Target: an AraC-type arabinose-binding/dimerisation domain-containing protein from Odoribacteraceae, possibly a single domain of it: MREYGENSTMNQNDNVSLNFTMNKHDMGEKVKRETFAYNLTLILLKGEARIEIPGTGSHDLHREELTFIPAETTYQLNITRDCLILEIRFKEISNLFCRLFFKHLTTLCKNVTYRFMPLPSCSAMKDYIEKVTTFMNARDASILTPDYELFVILGVYYPRSTIANFLYPYLLTIKP

Starting nanobody, numbered sequentially like the target: EVQLVESGGGLVQAGGSLRLSCVASGITISTDYMAWYRQPPGNERDWVATILGGDIMYADSVKGRFTVSRDNAKNTLYLQMNSLEPEDTATYYCWDAEHSIWGQGTLVTVSS

Modelled complex:
């Protein structure tokens, strides 16, 4: 229903749409997936798995490390112990902080030789992951923190050239 | 015969220092994404520090006390550990992401 009372205060430029899912996988599974239009950050919460990305190779996933897989990518997970994986997806980001952050990172990309690398979790990132998983498990949890918190943590607690490498495939798609 | 071999572990009293070495053979590690991990007794491996090019990152628990460096001429990654605490007791592992290999580990025991 659209009857209002409309409250008029809205700042659309500060929003980031992150989609969160958690998936369980059994040992022995080979899971083929596609990112389609979404950029994906994969986080192994428990268990063991390897990821295969055509053209990039095969890599072990470690607990609480972030793995970035850009849009339009096919990948396969080979599950070696029962696991739980948190997946964070985004398409377009309009938040002002994020746009300025990514614009800065794109200037660093000229000096980056891209390497596929998982990103370890600092304490702030571990706290963020725990917060997200708690909200996802609770039916009546508070609304999640602002979507941009992930990128604030990356910008504050990680070296900028490291994050430029981590997000490199996405950053190449962004216009200045 | 690609391998990473850690050394320099041992028993040290709280407040003391140790320097760990990770010597690579069969590969050149000069620009590789590499890390130190540690496994406390009865626990899972925890991240300690990472080096990629000139960027070095540390876990909050070791920041200011541990220092990573790399000597390309010796094909060696170092972990200098200062102001050691009993909570630093663990087997320390060197890892090379580019080649997906671990060292065998070196034990560090910090007594109170």
């Amino acid at each position: 229903m659209r009857e209002y009372g409309e409250n008029s205060t809205m700042n659309q430029n500060d929003n980031v749409s992150l989609n969160f899912t958690m998936n369980k996988h059994d040992m022995g599974e080979k899971v083929k997936r596609e990112t389609f239009a979404y950029n994906l950050t994969l986080i192994l919460l428990k268990g063991e798995a390897r990821i295969e990305i055509p053209g990039t190779g095969s890599h072990d996933l470690h607990r609480e490390e972030l793995t970035f897989i850009p849009a339009e990518t096919t990948y396969q997970l080979n599950i070696t112990r029962d696991c739980l994986i948190l997946e964070i997806r985004f398409k377009e980001i309009s938040n002002l902080f994020c746009r300025l952050f990514f614009k800065h990172l794109t200037t660093l990309c000229k000096n980056v030789t891209y390497r596929f690398m998982p990103l370890p979790s600092c304490s702030a990132m571990k706290d963020y992951i725990e917060k997200v998983t708690t909200f996802m498990n609770a039916r009546d949890a508070s609304i999640l923190t602002p979507d941009y918190e992930l990128f604030v943590i990356l910008g504050v607690y990680y070296p900028r050239s490291t994050i430029a490498n981590f997000l490199y495939p996405y950053l190449l798609t962004i216009k200045p | 015969e690609v391998q990473l071999v850690e050394s320099g572990g041992g028993l040290v009293q709280a407040g003391g220092s140790l320097r760990l070495s990770c010597v690579a053979s069969g590969i050149t590690i000069s620009t590789d994404y590499m890390a130190w991990y540690r496994q406390p007794p009865g626990n899972e491996r925890d991240w300690v520090a990472t080096i990629l090019g000139g960027d070095i990152m540390y876990a909050d628990s070791v920041k200011g006390r541990f220092t990573v460096s790399r000597d390309n001429a010796k094909n060696t990654l170092y972990l200098q550990m200062n102001s050691l605490e009993p909570e630093d007791t663990a087997t320390y592992y060197c890892w090379d992401a580019e080649h997906s290999i671990w060292g065998q580990g070196t034990l560090v025991t910090v007594s109170s």

Nothing here is measured; every structure and outcome is a computed prediction.

## Trial 1

Q: Does Y33F in the binder's CDR1 weaken or strengthen predicted binding?

A: It weakens it greatly. Y33 rests against target M117 and P118 and hydrogen-bonds to the P118 backbone. Phenylalanine lacks the hydroxyl, but the variant has no reliable pose, so the cause is uncertain. The starting design remains the running best.

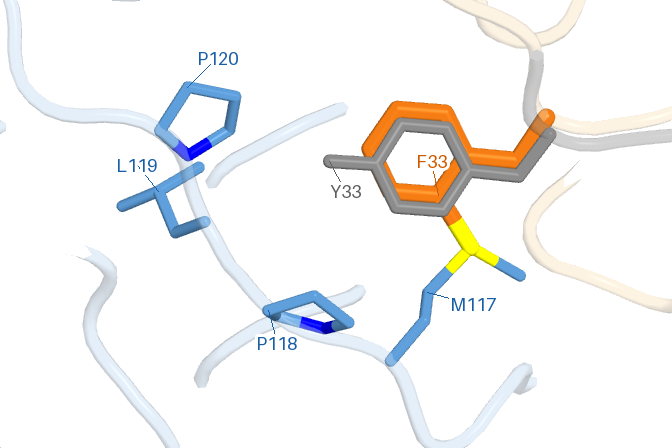
Y33F beside target M117, P118 and P120, with the old side chain gray, the new orange and target residues blue. These views use one predicted model apiece and draw its polar contacts as dashes; the description keeps to bonds found in a majority of the models.

## Trial 2

Q: What would you expect from M57L in CDR2?

A: Expect roughly unchanged binding. Methionine touches target P120, Y158, P159 and T162. Leucine keeps only Y158 and P159, while binder Y37 gains a hydrogen bond to target H62. Either hydrophobic side chain seems acceptable, but the mutation is not kept.

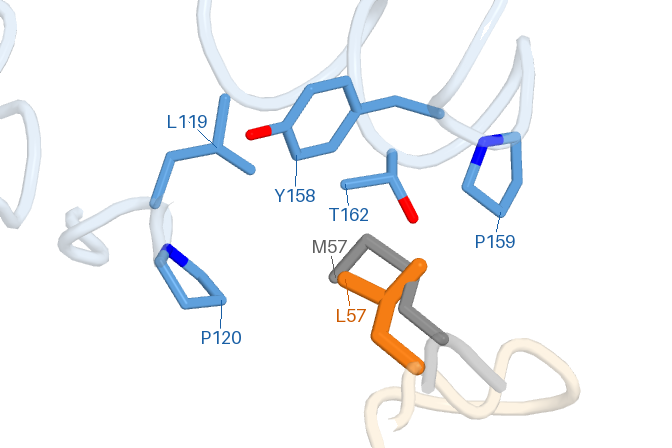
M57L among target P120, Y158, P159 and T162.

## Trial 3

Q: Evaluate Y33A/D55S: better binder, worse binder, or equivalent?

A: A far worse binder is predicted. Alanine removes the tyrosine ring, and serine shortens CDR2's D55, which touches target P159 and hydrogen-bonds to S161 and T162. No dependable pose emerges, and neither mutation can be blamed alone.

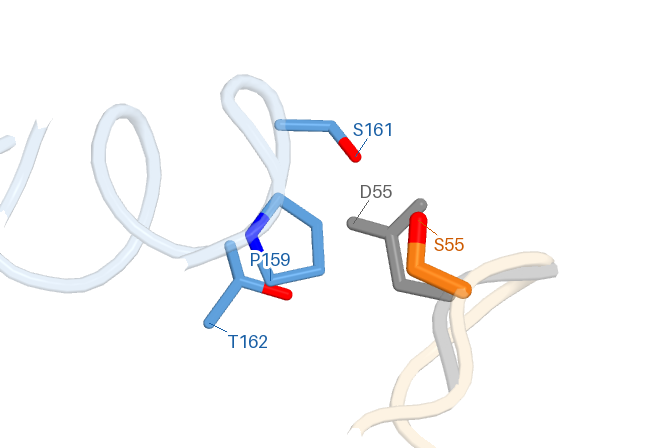
D55S laid onto the earlier pose, near target P159, S161 and T162.

## Trial 4

Q: What does Y33F/L52I do to predicted affinity?

A: It lowers it sharply. CDR2's L52 lies against target M117 and N165, but the variant cannot be placed with confidence. Y33F fails this way alone, so little is learned about isoleucine.

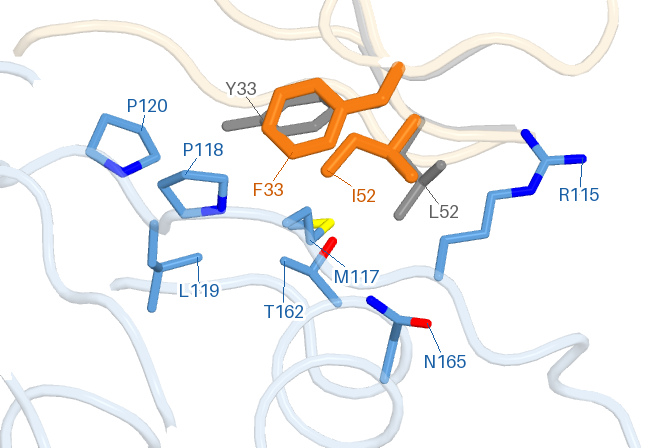
Y33F/L52I laid onto the earlier pose, near target M117, P118 and N165.

## Trial 5

Q: Does L52F weaken or strengthen modelled binding?

A: It strengthens it. Phenylalanine keeps leucine's contacts with target M117 and N165 and also reaches R115, although binder T31 loses a hydrogen bond to that arginine. The broad ring probably covers this surface better. L52F joins the running best.

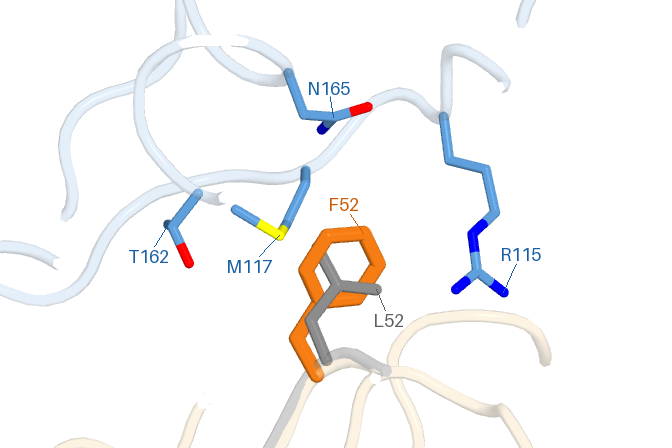
L52F beside target R115, M117 and N165.

## Trial 6

Q: What would you expect from F52D/D55Y?

A: Expect much weaker binding, with no trustworthy pose. A charge replaces the ring lying on target R115, M117 and N165, while a bulky ring replaces the aspartate bonded to S161 and T162. Either could be responsible.

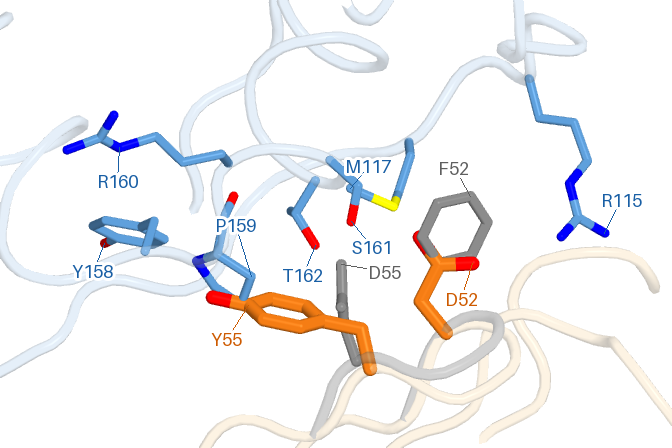
F52D/D55Y laid onto the earlier pose, near target R115, M117, S161 and T162.

## Trial 7

Q: Evaluate F52T: better, worse, or equivalent?

A: It is predicted to bind worse, and its pose is uncertain. Threonine is probably too small to span target R115, M117 and N165 as phenylalanine does.

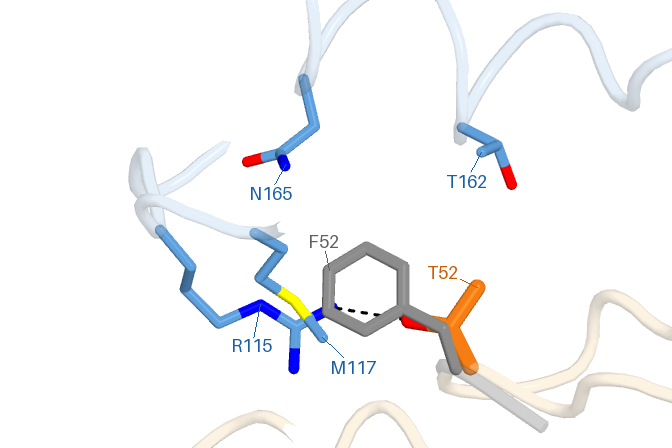
F52T near target R115, M117 and N165.

## Trial 8

Q: What does D32S/Y33R in CDR1 do to computed affinity?

A: It lowers it. Binder D32 only grazes target R115, and serine makes no lasting contact. R33 touches target R115 and M117 and hydrogen-bonds to the T113 backbone, but abandons P118. Binder T31 and F52 also lose contacts with R115. Removing an acid while placing a positive charge beside that arginine may cause repulsion.

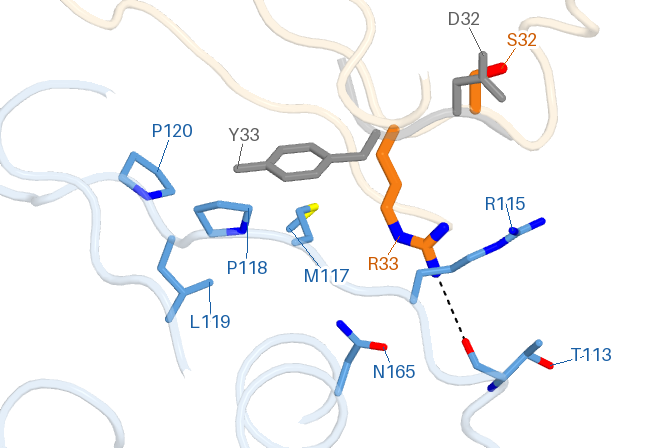
D32S/Y33R near target T113, R115, M117 and P118.

## Trial 9

Q: Does A97N in CDR3 weaken or strengthen predicted binding?

A: It strengthens it greatly. Alanine has no steady contact, whereas asparagine hydrogen-bonds to the backbone of target F116. Its amide seems to have the reach and polarity to use a previously unengaged partner. A97N is carried forward.

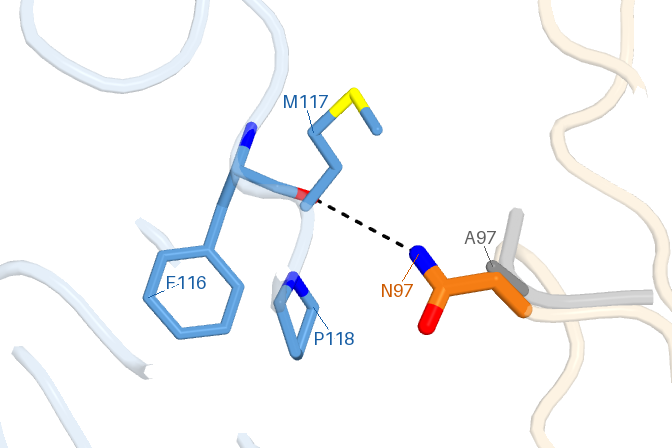
A97N beside target F116, M117 and P118.

## Trial 10

Q: What would you expect from T31N/I56L, in CDR1 and CDR2?

A: Expect much stronger binding. N31 keeps threonine's backbone hydrogen bond to target R115 but drops the other one, and neither residue at binder position 56 makes steady contact. Binder W95 gains target P118, while binder F52 loses M117 and binder M57 loses P120 and Y158. These shifts do not explain the gain or single out either mutation. Both enter the running best.

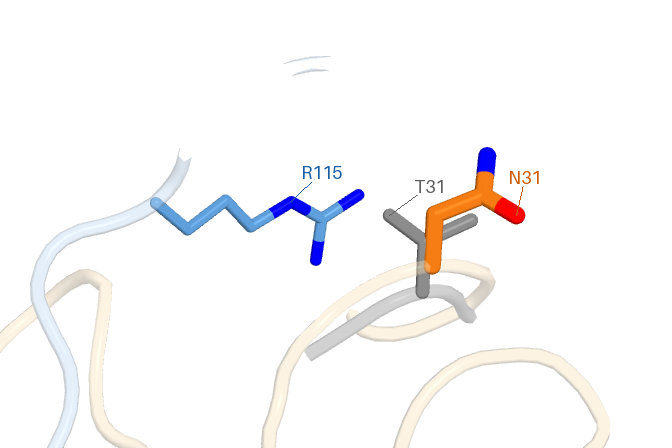
T31N beside target R115.

## Trial 11

Q: Evaluate T50I/N97T: better, worse, or equivalent?

A: Far worse, by prediction. In CDR2, isoleucine turns a glancing touch on target P120 into real packing. T97, however, loses asparagine's bond to target F116 and its contact with M117, and binder R45 and D46 let go of target R63. The lost F116 bond is a plausible cause, though the mutations are not separated.

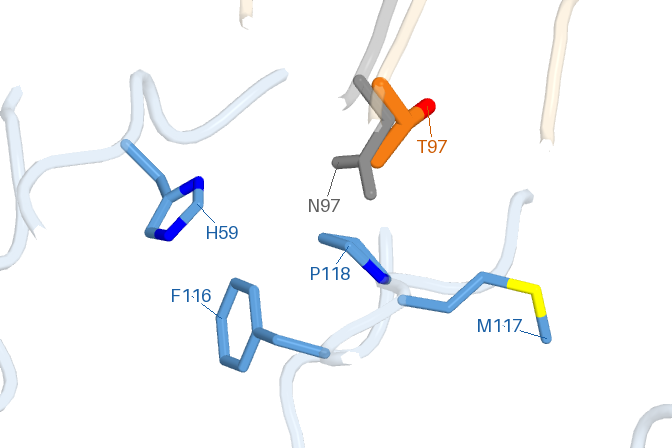
N97T near target F116, M117 and P118.

## Trial 12

Q: What does D32Y/S100N do to modelled affinity?

A: It lowers it. Y32 settles against target R115. In CDR3, where serine only brushes target S58 and H59, N100 rests on H59 and hydrogen-bonds to the target's D60 backbone. However, binder N31 loses its bond to R115 and binder N97 loses M117, so the new contacts may come at the expense of more useful ones.

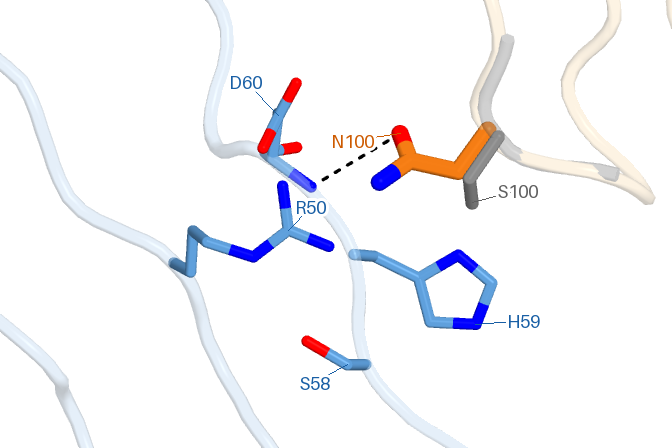
S100N near target S58, H59 and D60.

## Trial 13

Q: Does E98W in CDR3 weaken or strengthen predicted binding?

A: It weakens it greatly. Glutamate forms a salt bridge with target R115, whereas tryptophan merely lies against it. Binder N31 also loses its bond to R115, and binder W95 loses target P118. An opposite charge appears to suit this arginine better than bulk does.

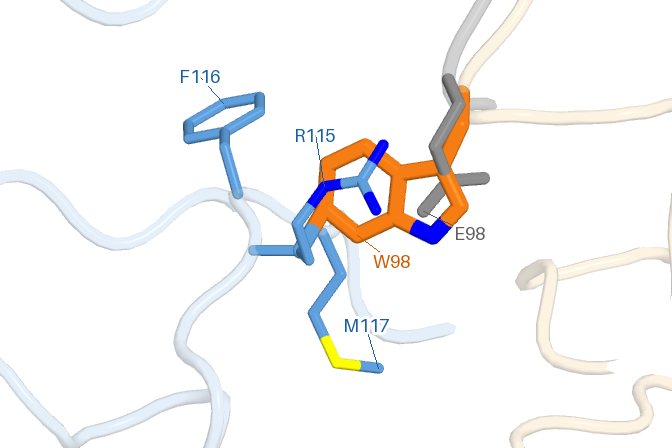
E98W beside target R115, F116 and M117.

## Trial 14

Q: What would you expect from Y33H?

A: Expect weaker binding. Histidine keeps target M117 and adds R115, but gives up both the packing and the hydrogen bond at P118, which binder W95 also leaves. The ring may sit less comfortably here, though the contacts alone do not settle why.

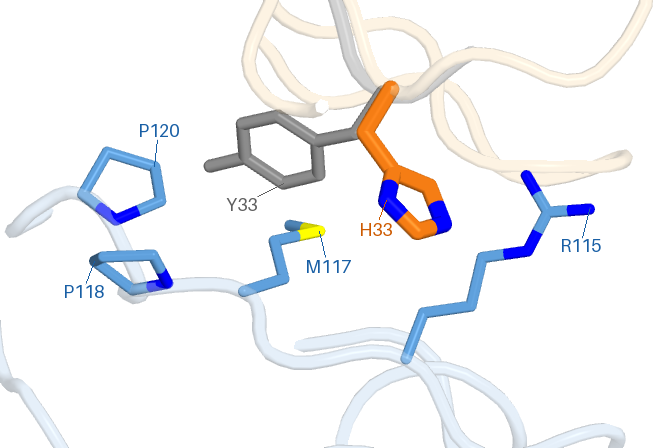
Y33H near target R115, M117 and P118.

## Trial 15

Q: Evaluate F52L: better, worse, or equivalent?

A: A worse binder is predicted. In the running best, phenylalanine touches target R115, T162 and N165. Leucine trades N165 for M117, and binder Y33 stops packing against target P118. As in trial 5, the aromatic ring seems the better fit.

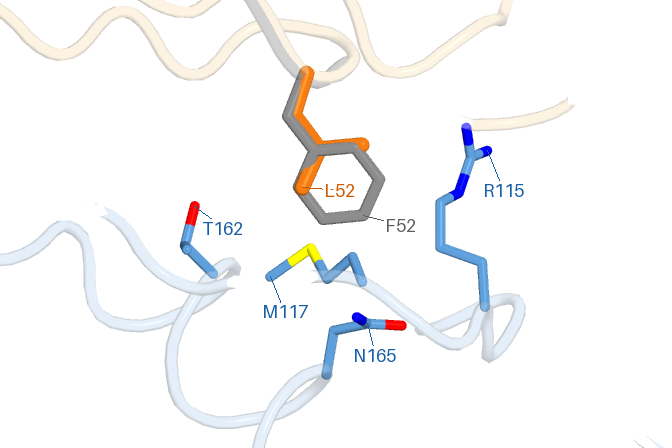
F52L among target R115, M117, T162 and N165.

## Trial 16

Q: What does Y33L/E98P do to predicted affinity?

A: It lowers it sharply, leaving no reliable pose. Leucine cannot make tyrosine's hydrogen bond to target P118. Proline cannot form the salt bridge to target R115 and may distort CDR3. Their separate effects are unknown.

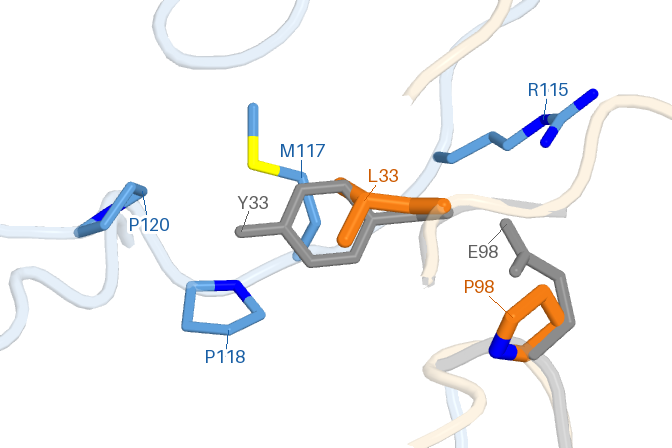
Y33L/E98P laid onto the earlier pose, near target R115, M117 and P118.

## Trial 17

Q: Does Y33S weaken or strengthen computed binding?

A: Neither; it holds about steady. Serine touches only target M117. Binder W95 loses target P118, while binder F52 regains M117. Tyrosine's ring and its bond to P118 thus appear dispensable in this design, and the contacts do not explain why serine fares better than histidine. The running best keeps tyrosine.

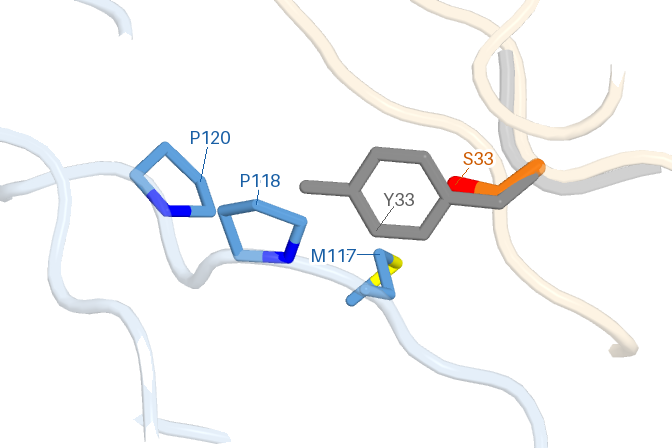
Y33S near target M117, P118 and P120.

## Trial 18

Q: What would you expect from Y33R/D55N?

A: Expect much weaker binding, without a dependable pose. Arginine could again bring a like charge near target R115, while asparagine removes the charge from the side chain bonded to target S161 and T162. Neither is tested alone.

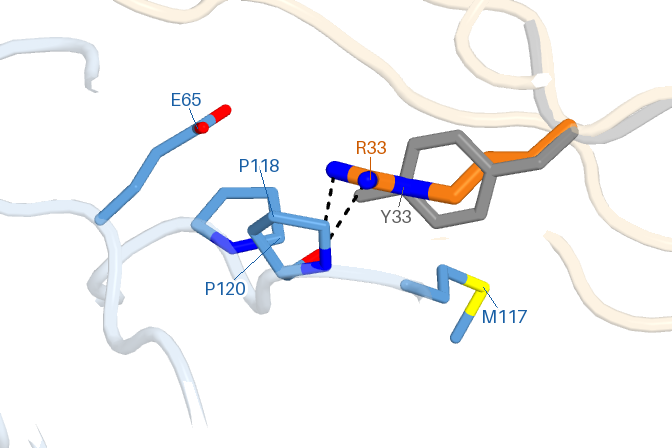
Y33R laid onto the earlier pose, near target E65, M117, P118 and P120.

## What the target wants

The best design carries T31N/L52F/I56L/A97N. It has a confidently modelled interface and is predicted to bind far better than the start.

Final sequence: EVQLVESGGGLVQAGGSLRLSCVASGITISNDYMAWYRQPPGNERDWVATIFGGDLMYADSVKGRFTVSRDNAKNTLYLQMNSLEPEDTATYYCWDNEHSIWGQGTLVTVSS

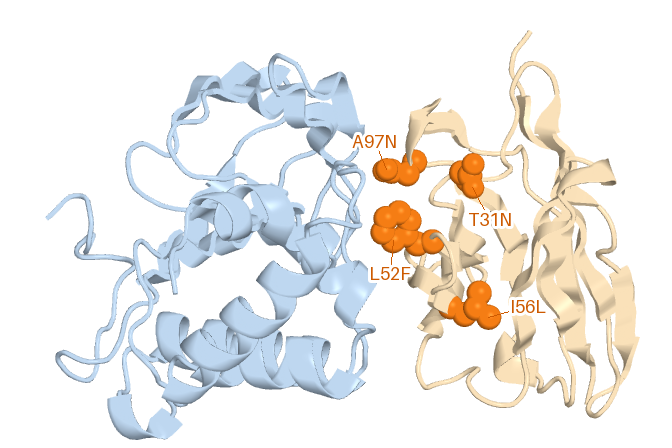
The final complex, with the target pale blue, the binder pale orange and side chains that differ from the start as orange spheres.

The predictions favor a binder that grips target R115 through P118, with asparagine at binder position 97 bonding to the F116 backbone, glutamate at 98 pairing with R115, and phenylalanine at 52 covering R115, T162 and N165. N31 and L56 are favored as a pair. Position 33 is selective: tyrosine works and serine is tolerated, while phenylalanine and histidine fare worse.

Around this center, binder position 57 accepts methionine or leucine against target P159. Binder D55 bonds to target S161 and T162, and every variant replacing it fares badly, though always alongside another mutation. Binder Y37, E44, R45, D46, W95 and W102 hold target H62, R63, E65 and R81, while binder W47 and D60 meet target P120 and S123. These supporting positions are never varied.

The predictions argue against shrinking binder position 52, losing the amide at 97 or the acid at 98, and, more tentatively, placing positive charge near target R115 or adding contacts that displace established ones.